# The Tyr42 strand and its neighbouring helix as a nanobody epitope

## The site and the starting binder

A tyrosine in the middle of a short strand is the most distinctive feature of this site. Acidic and amide side chains flank it, a proline-leucine loop follows it, and a helix carrying both acidic and hydrophobic residues runs alongside. The target is the HMA2 domain-containing protein from Treponema sp., and the binder is a nanobody (VHH).

Target sequence: MIITSFIPGRVRLRAKIFTDAELYVRAESIFKNSFGNAIKNYEYNPLNGSILIEYDSTKIPLENLMLRQDFFKKLNYQAEHFSAKNRDVIVTMLDELEKLLKEL

Starting nanobody sequence: QVQLQESGGGLVQPGGSLRLSCAASGDISSLKRAGWYRQSPGKQRELVATIFIKVGEVHVYSVKGRFTISRENAKNAWYLQMNSLKPEDTGVYYCHAHLRRNRESWGQGTQVTVSS

The two are predicted to dock like this:
Amino acid sequence: MIITSFIPGRVRLRAKIFTDAELYVRAESIFKNSFGNAIKNYEYNPLNGSILIEYDSTKIPLENLMLRQDFFKKLNYQAEHFSAKNRDVIVTMLDELEKLLKEL
Amino acid sequence: QVQLQESGGGLVQPGGSLRLSCAASGDISSLKRAGWYRQSPGKQRELVATIFIKVGEVHVYSVKGRFTISRENAKNAWYLQMNSLKPEDTGVYYCHAHLRRNRESWGQGTQVTVSS
């Protein structure tokens, strides 16, 4: 995953995993269910896997997310090596992410 | 303001087919995505199918091989063709539109019942 631009309240990122639109839609559902009250706008381009997010940074529990950084490092490793071989692992990790975010 | 109206729901026997229609009124020029969700008894609303607009019509499905989403630009409409229906497909089906600036619109829902 590559962050292509960032200022407080606005981030653009790009990842090969998000060129798989089924995986993106699953990720979108998780993110909206957990942070929907913080999200002001988002845009998605399935051709290059780019996502722009505009959000209220005061509503993001960053400290709690940082306590779980080992999980996010493992997920990022799988996303950076995305292929047909690890797709099922990523699906499982998205299910784990959903549970983790409900616990915040 | 965008208004969505579903049609085509009803009672069907297992193995049967239905075609749901969603007609959009109002300005949908900023439509990013069109889709269908369903809510089965005792479950949360879930994605059934969606089309991402203006980027090659990327289609996403939760029901493998039995459902097809399509869009008719000239009529501001999209459709869900449901084949080989099973009792677990029973639920209320909602059409959904996602527009720029994170605006969303939902239909009122149409009942689909798959029963002998």

The tyrosine is target Tyr42. Binder residues are numbered sequentially along the chain, not by an antibody scheme. The structures and effects described here are computed, not measured; they are likely but unverified.

In the starting model, binder Arg33 (CDR1) forms a salt bridge with target Glu28 on the helix. Binder Phe52 (CDR2) lies against target Tyr24, Val25 and Tyr44, while CDR3 runs along the strand near Asn41 and Tyr42.

## CDR3 and CDR2 over the strand

In the K32Q + H98A + R101P mutant, the interaction with the target is predicted to be strengthened, and all three substitutions enter the parent sequence. Binder Lys32 (CDR1) gives up its salt bridge with target Glu43, but Gln32 keeps the hydrogen bond to the backbone of Tyr42. In CDR3, Ala98 largely loses the contact His98 made with Tyr42, while Pro101 rests on Asn41 and bonds backbone to backbone with Tyr42. Binder Lys54 now pairs with Glu43, which perhaps offsets the lost charge at position 32. The three contributions cannot be separated.

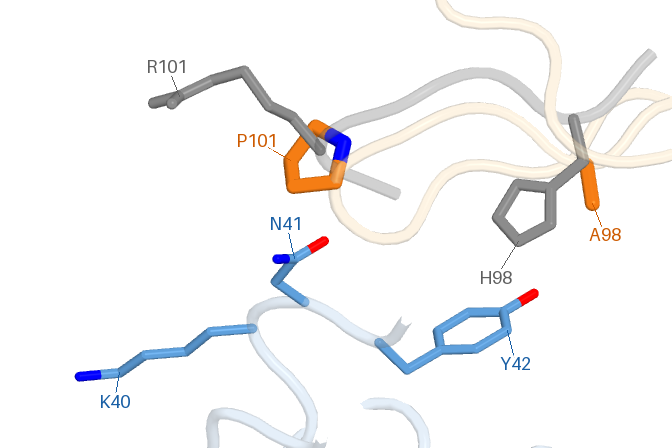
Close-up of R101P and H98A beside target Lys40, Asn41 and Tyr42, with old side chains gray, new ones orange and target residues blue. In every panel, a dashed line is a polar contact in that particular model; a bond that most other predictions lack is treated as absent in the text.

Engineered into the parent sequence, F52Y + V55L + P101A is predicted to loosen binding severely. Before the change, Phe52 contacts target Tyr24, Val25, Tyr44 and Pro46, Val55 (CDR2) touches Leu47, and Pro101 holds the strand. Afterwards the model finds no reliable bound arrangement. Tyrosine's added hydroxyl may suit this largely hydrophobic patch poorly, but the blame cannot be assigned to one substitution.

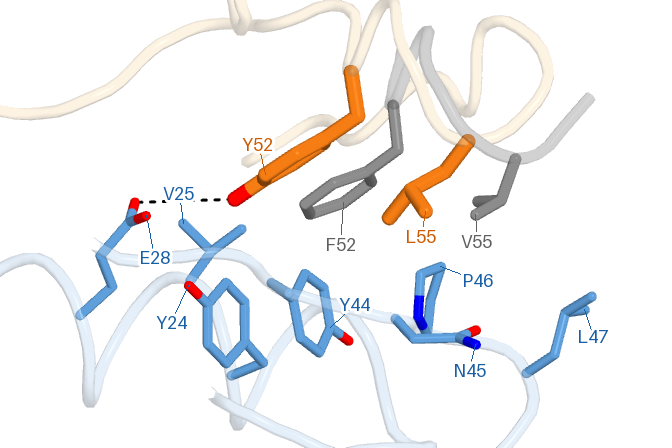
Close-up of F52Y and V55L with target Tyr24, Val25, Glu28, Tyr44, Asn45, Pro46 and Leu47.

With V58L + P101Y + N102E assessed together, the mutant is predicted to underperform the parent sequence by a wide margin. In the parent, Val58 (CDR2) sits against target Pro46 and Leu47, Pro101 against Asn41, and the Asn102 side chain (CDR3) hydrogen-bonds to the backbone of Gly36 and Ile39. No trustworthy pose remains to show which of these contacts fails first. The new negative charge at 102 is one possible cause, as are the bulkier side chains at 58 and 101.

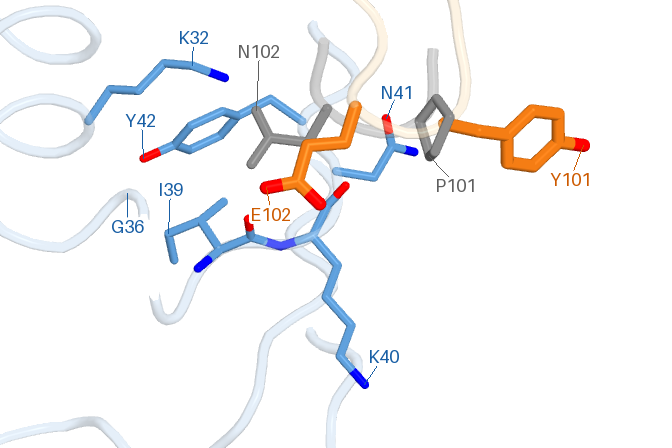
Close-up of N102E and P101Y with target Lys32, Gly36, Ile39, Lys40, Asn41 and Tyr42.

In the N102S mutant, the interaction with the target is predicted to be greatly weakened. Asn102 reaches the backbone of target Gly36 and Ile39 and also touches the side chains of Ile39 and Tyr42. Serine is polar too, but shorter. Since the mutant has no dependable pose, the contacts do not explain so large a loss.

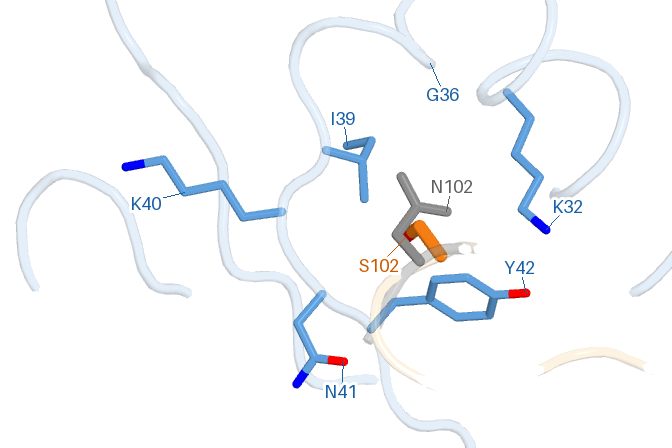
Close-up of N102S with target Lys32, Gly36, Ile39, Lys40, Asn41 and Tyr42.

Engineered into the parent sequence, P101G is expected to preserve binding. Pro101 leans on target Asn41 and shares a backbone bond with Tyr42; Gly101 instead bonds through its own backbone to Asn41. One backbone link to the strand seems to substitute for another. The parent keeps Pro101.

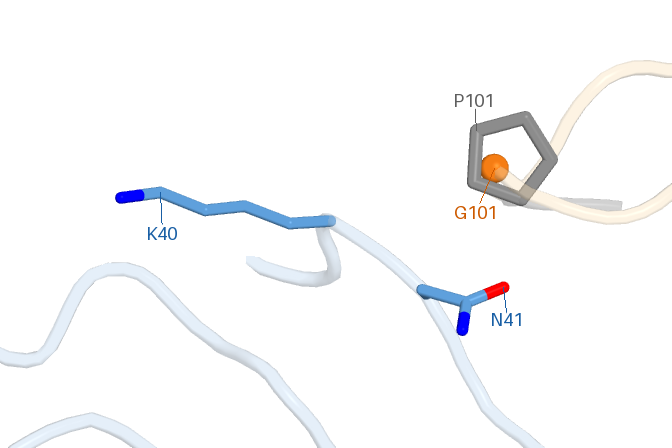
Close-up of P101G with target Lys40 and Asn41.

## The acidic end of CDR3 and the strand's far end

Assessed alone, the E104D mutant is predicted to outperform the parent sequence, and Asp104 is carried forward. Both Glu104 and Asp104 (CDR3) form a salt bridge with target Lys32 on the helix. The charge is unchanged and the side chain is shorter, but the contacts do not show why the shorter acid scores an advantage.

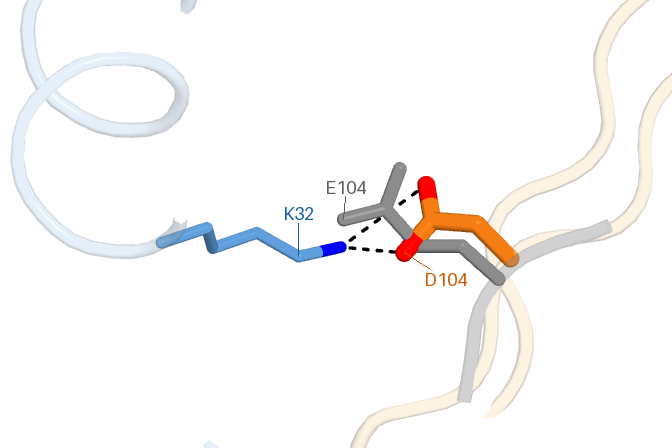
Close-up of E104D with target Lys32.

In the K54Y mutant, the interaction with the target is predicted to be weakened. Lys54 (CDR2) only grazes target Glu43 in this parent, whereas Tyr54 settles against Asn45. Meanwhile, neighbouring Val55 loses its contacts with Pro46 and Leu47. The likely reason is that this hydrophobic loss outweighs the new contact. Lys54 stays.

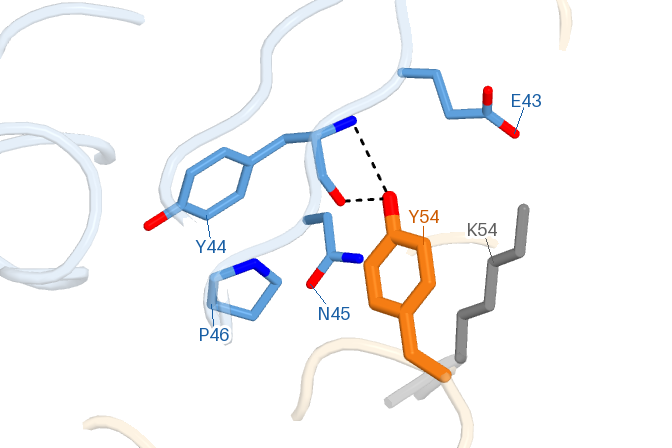
Close-up of K54Y with target Glu43, Tyr44, Asn45 and Pro46.

Engineered into the parent sequence, F52V + R100V + P101G is predicted to loosen binding drastically. Phe52 covers target Ala21, Tyr24, Val25, Tyr44 and Pro46, and Arg100 (CDR3) lies along Glu43. Valine is smaller than phenylalanine and lacks arginine's charge, so either valine could be costly. P101G was tolerated alone in an earlier parent, which makes it a less likely culprit, but the model gives no reliable pose to decide the matter.

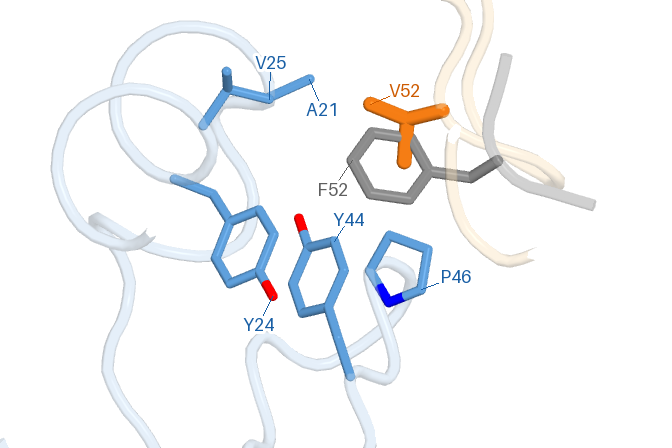
Close-up of F52V with target Ala21, Tyr24, Val25, Tyr44 and Pro46.

With N102S assessed again, now beside Asp104, the mutant is predicted to perform like the parent sequence. Asn102 bonds to the backbone of target Ile39 and touches Ile39 and Tyr42; Ser102 keeps only the contact with Tyr42. The same substitution fared far worse beside Glu104, so its effect appears to depend on context. Asn102 remains in the parent.

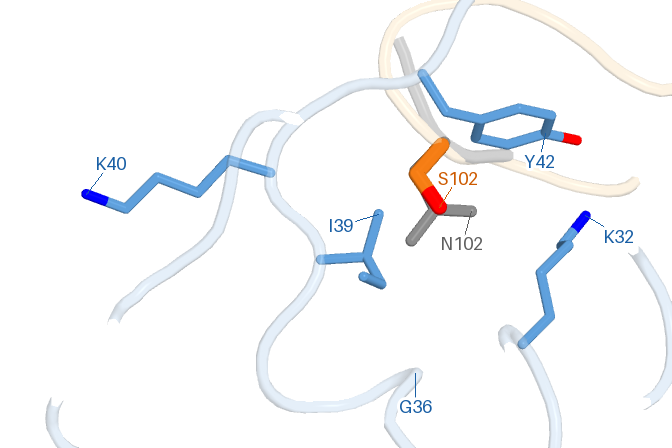
Close-up of N102S with target Lys32, Gly36, Ile39, Lys40 and Tyr42.

In the N102Y mutant, the interaction with the target is predicted to be weakened. The Asn102 bond to the backbone of Ile39 disappears, and Tyr102 spreads over target Lys32, Ile39 and Lys40. Binder Arg33 also comes close to target Lys32, and repulsion between these like charges may contribute to the loss.

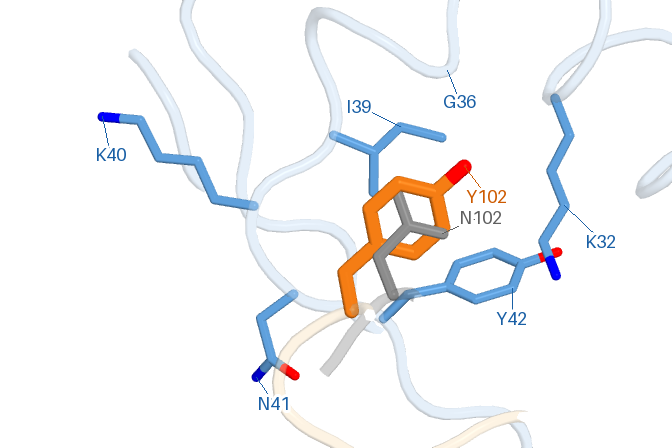
Close-up of N102Y with target Lys32, Gly36, Ile39, Lys40, Asn41 and Tyr42.

## The helix face and CDR2

Engineered into the parent sequence, R33L is predicted to loosen binding drastically. Arg33 forms a salt bridge with target Glu28. Leucine carries no charge and cannot replace that bridge, which plausibly accounts for the failure to find a credible pose.

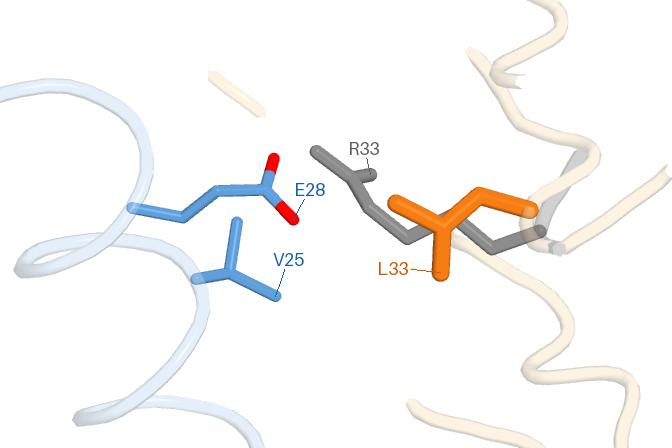
Close-up of R33L, the mutant laid onto the earlier design's pose, with target Val25 and Glu28.

Assessed alone, the F52W mutant is predicted to underperform the parent sequence. Trp52 retains the contacts of Phe52 with target Ala21, Tyr24, Val25 and Tyr44 but loses the one with Pro46. The larger ring system probably fits this patch less well.

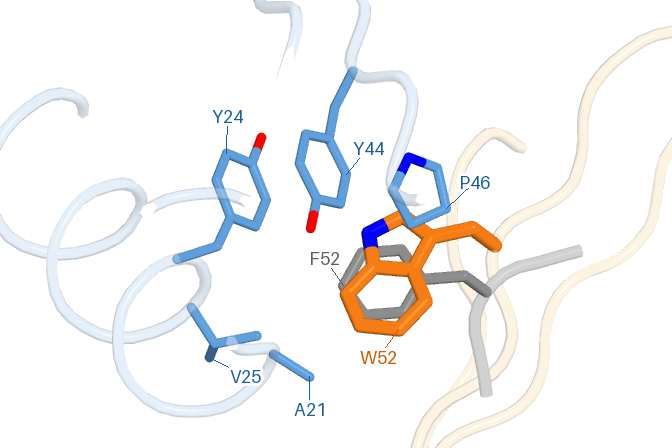
Close-up of F52W with target Ala21, Tyr24, Val25, Tyr44 and Pro46.

In the V58D mutant, the interaction with the target is predicted to be strengthened, and Asp58 joins the parent sequence. Val58 touches target Pro46, whereas Asp58 has no lasting contact of its own. Around it, Val55 leaves Pro46 and Leu47, and Val60 leaves Ala21. In exchange, the Lys54 side chain bonds to the backbone of Tyr44, His59 meets Pro46 and Tyr61 meets Ala21. The benefit therefore seems indirect, arising from these rearranged neighbours.

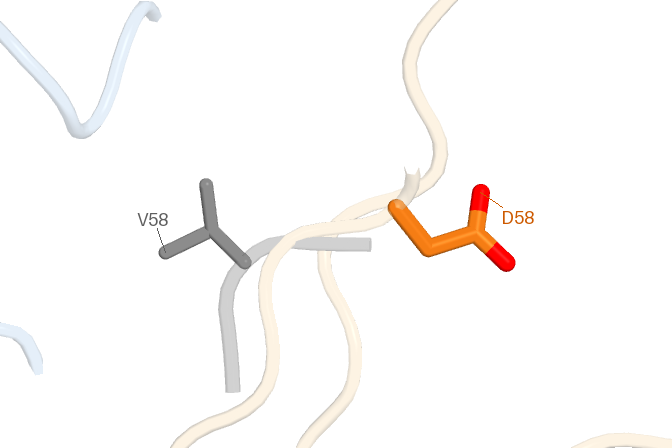
Close-up of V58D, the old binder laid onto the new pose, with no target residue close enough to be drawn.

## CDR3 beside Tyr42, and Arg33 again

Engineered into the parent sequence, N102Q is expected to preserve binding. Asn102 bonds to the backbone of target Gly36 and touches Ile39; Gln102 loses that bond but touches both Ile39 and Tyr42. The added contact may balance the missing bond. Asn102 is retained.

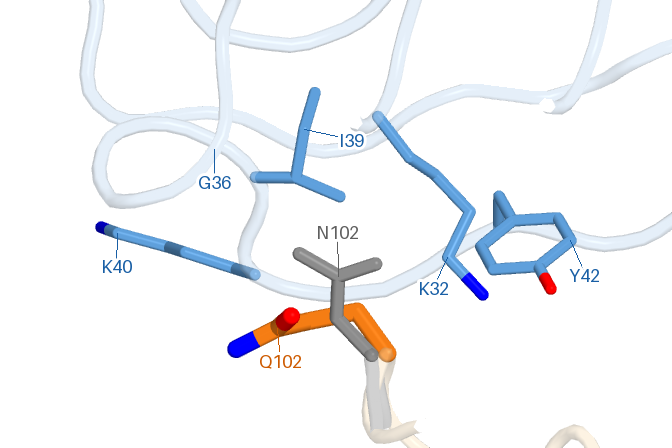
Close-up of N102Q with target Lys32, Gly36, Ile39, Lys40 and Tyr42.

Assessed alone, the R100K mutant is predicted to perform like the parent sequence. Both side chains form a salt bridge with target Glu43, so the preserved positive charge is probably what matters. Gln32 does lose its bond to the backbone of Tyr42, at no evident overall cost. Arg100 stays.

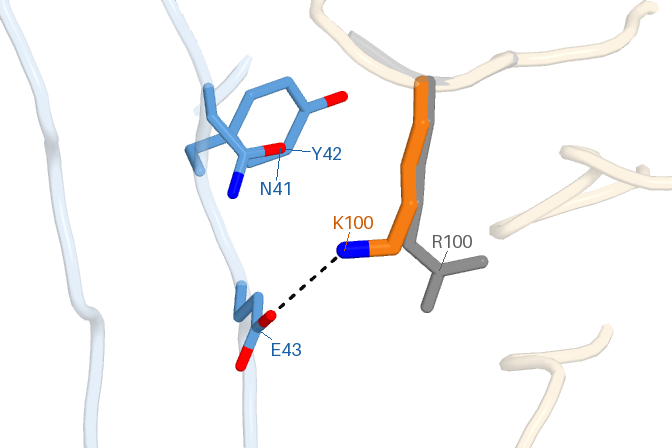
Close-up of R100K with target Asn41, Tyr42 and Glu43.

In the R33V mutant, the interaction with the target is predicted to be severely weakened. Arg33 now lies against target Val25 as well as pairing with Glu28. Valine is hydrophobic but uncharged, and the likely cost is again the salt bridge; no firm pose survives.

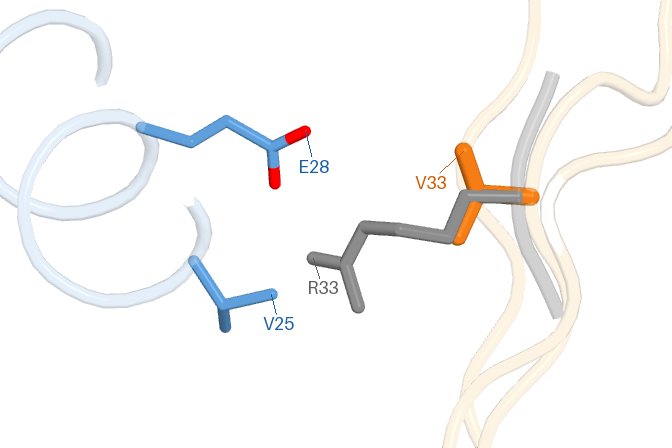
Close-up of R33V, the mutant laid onto the earlier design's pose, with target Val25 and Glu28.

Engineered into the parent sequence that now holds Asp58, R33L is again predicted to loosen binding drastically. The lost contacts are those with Val25 and Glu28. Leucine's greater bulk relative to valine brings no rescue, which is consistent with a need for charge here.

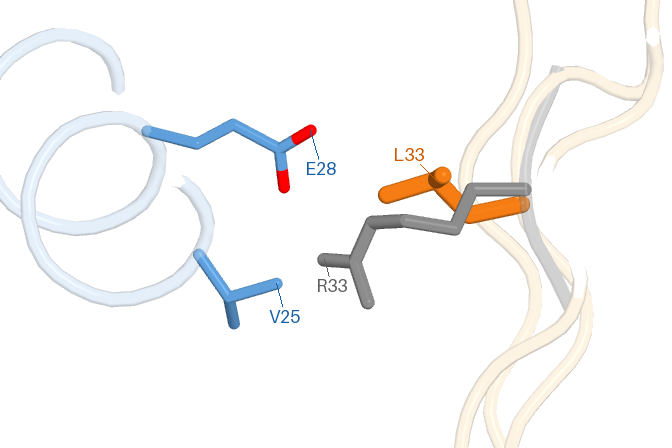
Close-up of R33L, the mutant laid onto the earlier design's pose, with target Val25 and Glu28.

## The Asn45 to Leu47 turn

With K54Y assessed again, now beside Asp58, the mutant is predicted to outperform the parent sequence, and Tyr54 is carried forward. Lys54 gives up its bond to the backbone of target Tyr44. Tyr54 hydrogen-bonds to Asn45 and covers Asn45, Pro46 and Leu47, while His59 gains Leu47 and Val63 gains Glu22. In the earlier parent, Tyr54 came at the expense of Val55's contacts; here those are already absent, which may explain the different result.

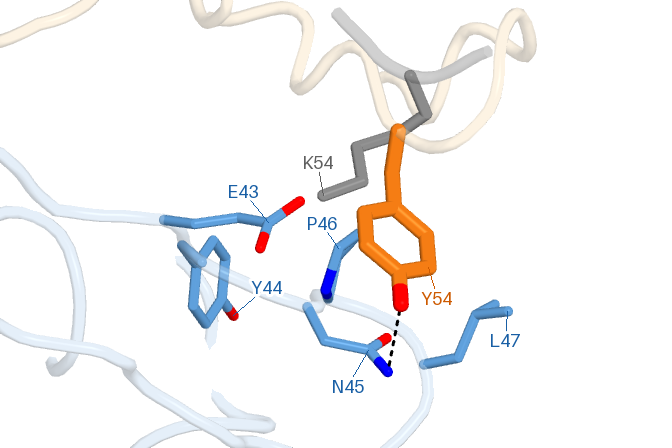
Close-up of K54Y with target Glu43, Tyr44, Asn45, Pro46 and Leu47.

In the T50I + F52Y + Y54S mutant, the interaction with the target is predicted to be drastically weakened. Thr50 (CDR2) has only a marginal contact with target Val25, so Phe52 and Tyr54, which together span the patch from Ala21 to Leu47, have more to lose. Serine is much smaller than tyrosine and has no aromatic ring, but without a reliable pose the three effects stay entangled.

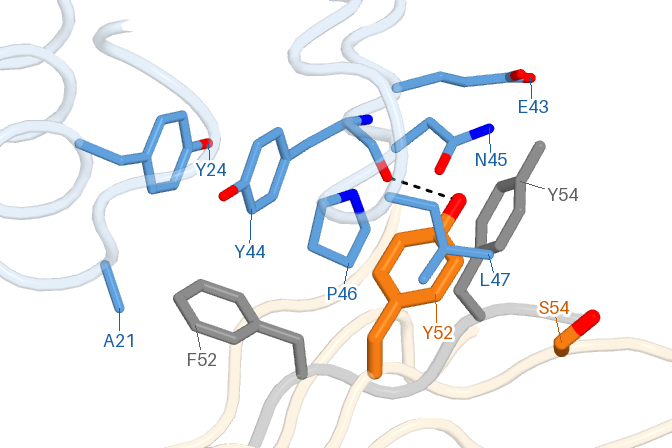
Close-up of F52Y and Y54S with target Ala21, Tyr24, Glu43, Tyr44, Asn45, Pro46 and Leu47.

The best design overall is thus the parent sequence with Tyr54 in place. It combines K32Q, K54Y, V58D, H98A, R101P and E104D, and is predicted to bind far better than the starting nanobody.

Final nanobody sequence: QVQLQESGGGLVQPGGSLRLSCAASGDISSLQRAGWYRQSPGKQRELVATIFIYVGEDHVYSVKGRFTISRENAKNAWYLQMNSLKPEDTGVYYCHAALRPNRDSWGQGTQVTVSS

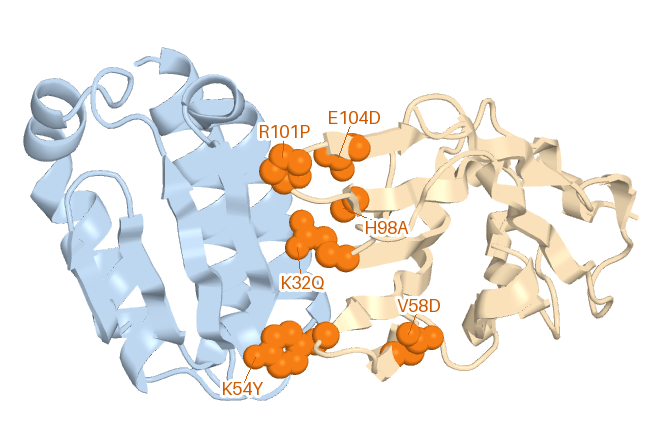
The whole final complex, with the target pale blue, the binder pale orange and the side chains that differ from the start shown as orange spheres.

## What this target wants from a binder

The predictions favor a binder that matches charge on the helix and places aromatic side chains over the hydrophobic patch. Position 33 calls for arginine opposite target Glu28, since neither leucine nor valine is tolerated. Position 104 calls for an acid facing target Lys32, with aspartate preferred to glutamate. Position 100 accepts arginine or lysine near Glu43.

Position 52 favors phenylalanine against Ala21, Tyr24, Val25, Tyr44 and Pro46. Tryptophan is worse, while tyrosine and valine appear only in failed combinations and remain unresolved. Position 54 favors tyrosine over Asn45, Pro46 and Leu47, but only once Asp58 is present. Asp58 itself seems to help through its neighbours.

Along the strand, position 101 works with proline or glycine. Position 102 suits a modest polar side chain: asparagine is the safest choice, glutamine is tolerated, serine depends on context and tyrosine is unfavorable. The wider lesson is to avoid removing the charge at 33 or crowding 102, and to retest a substitution when its surroundings change.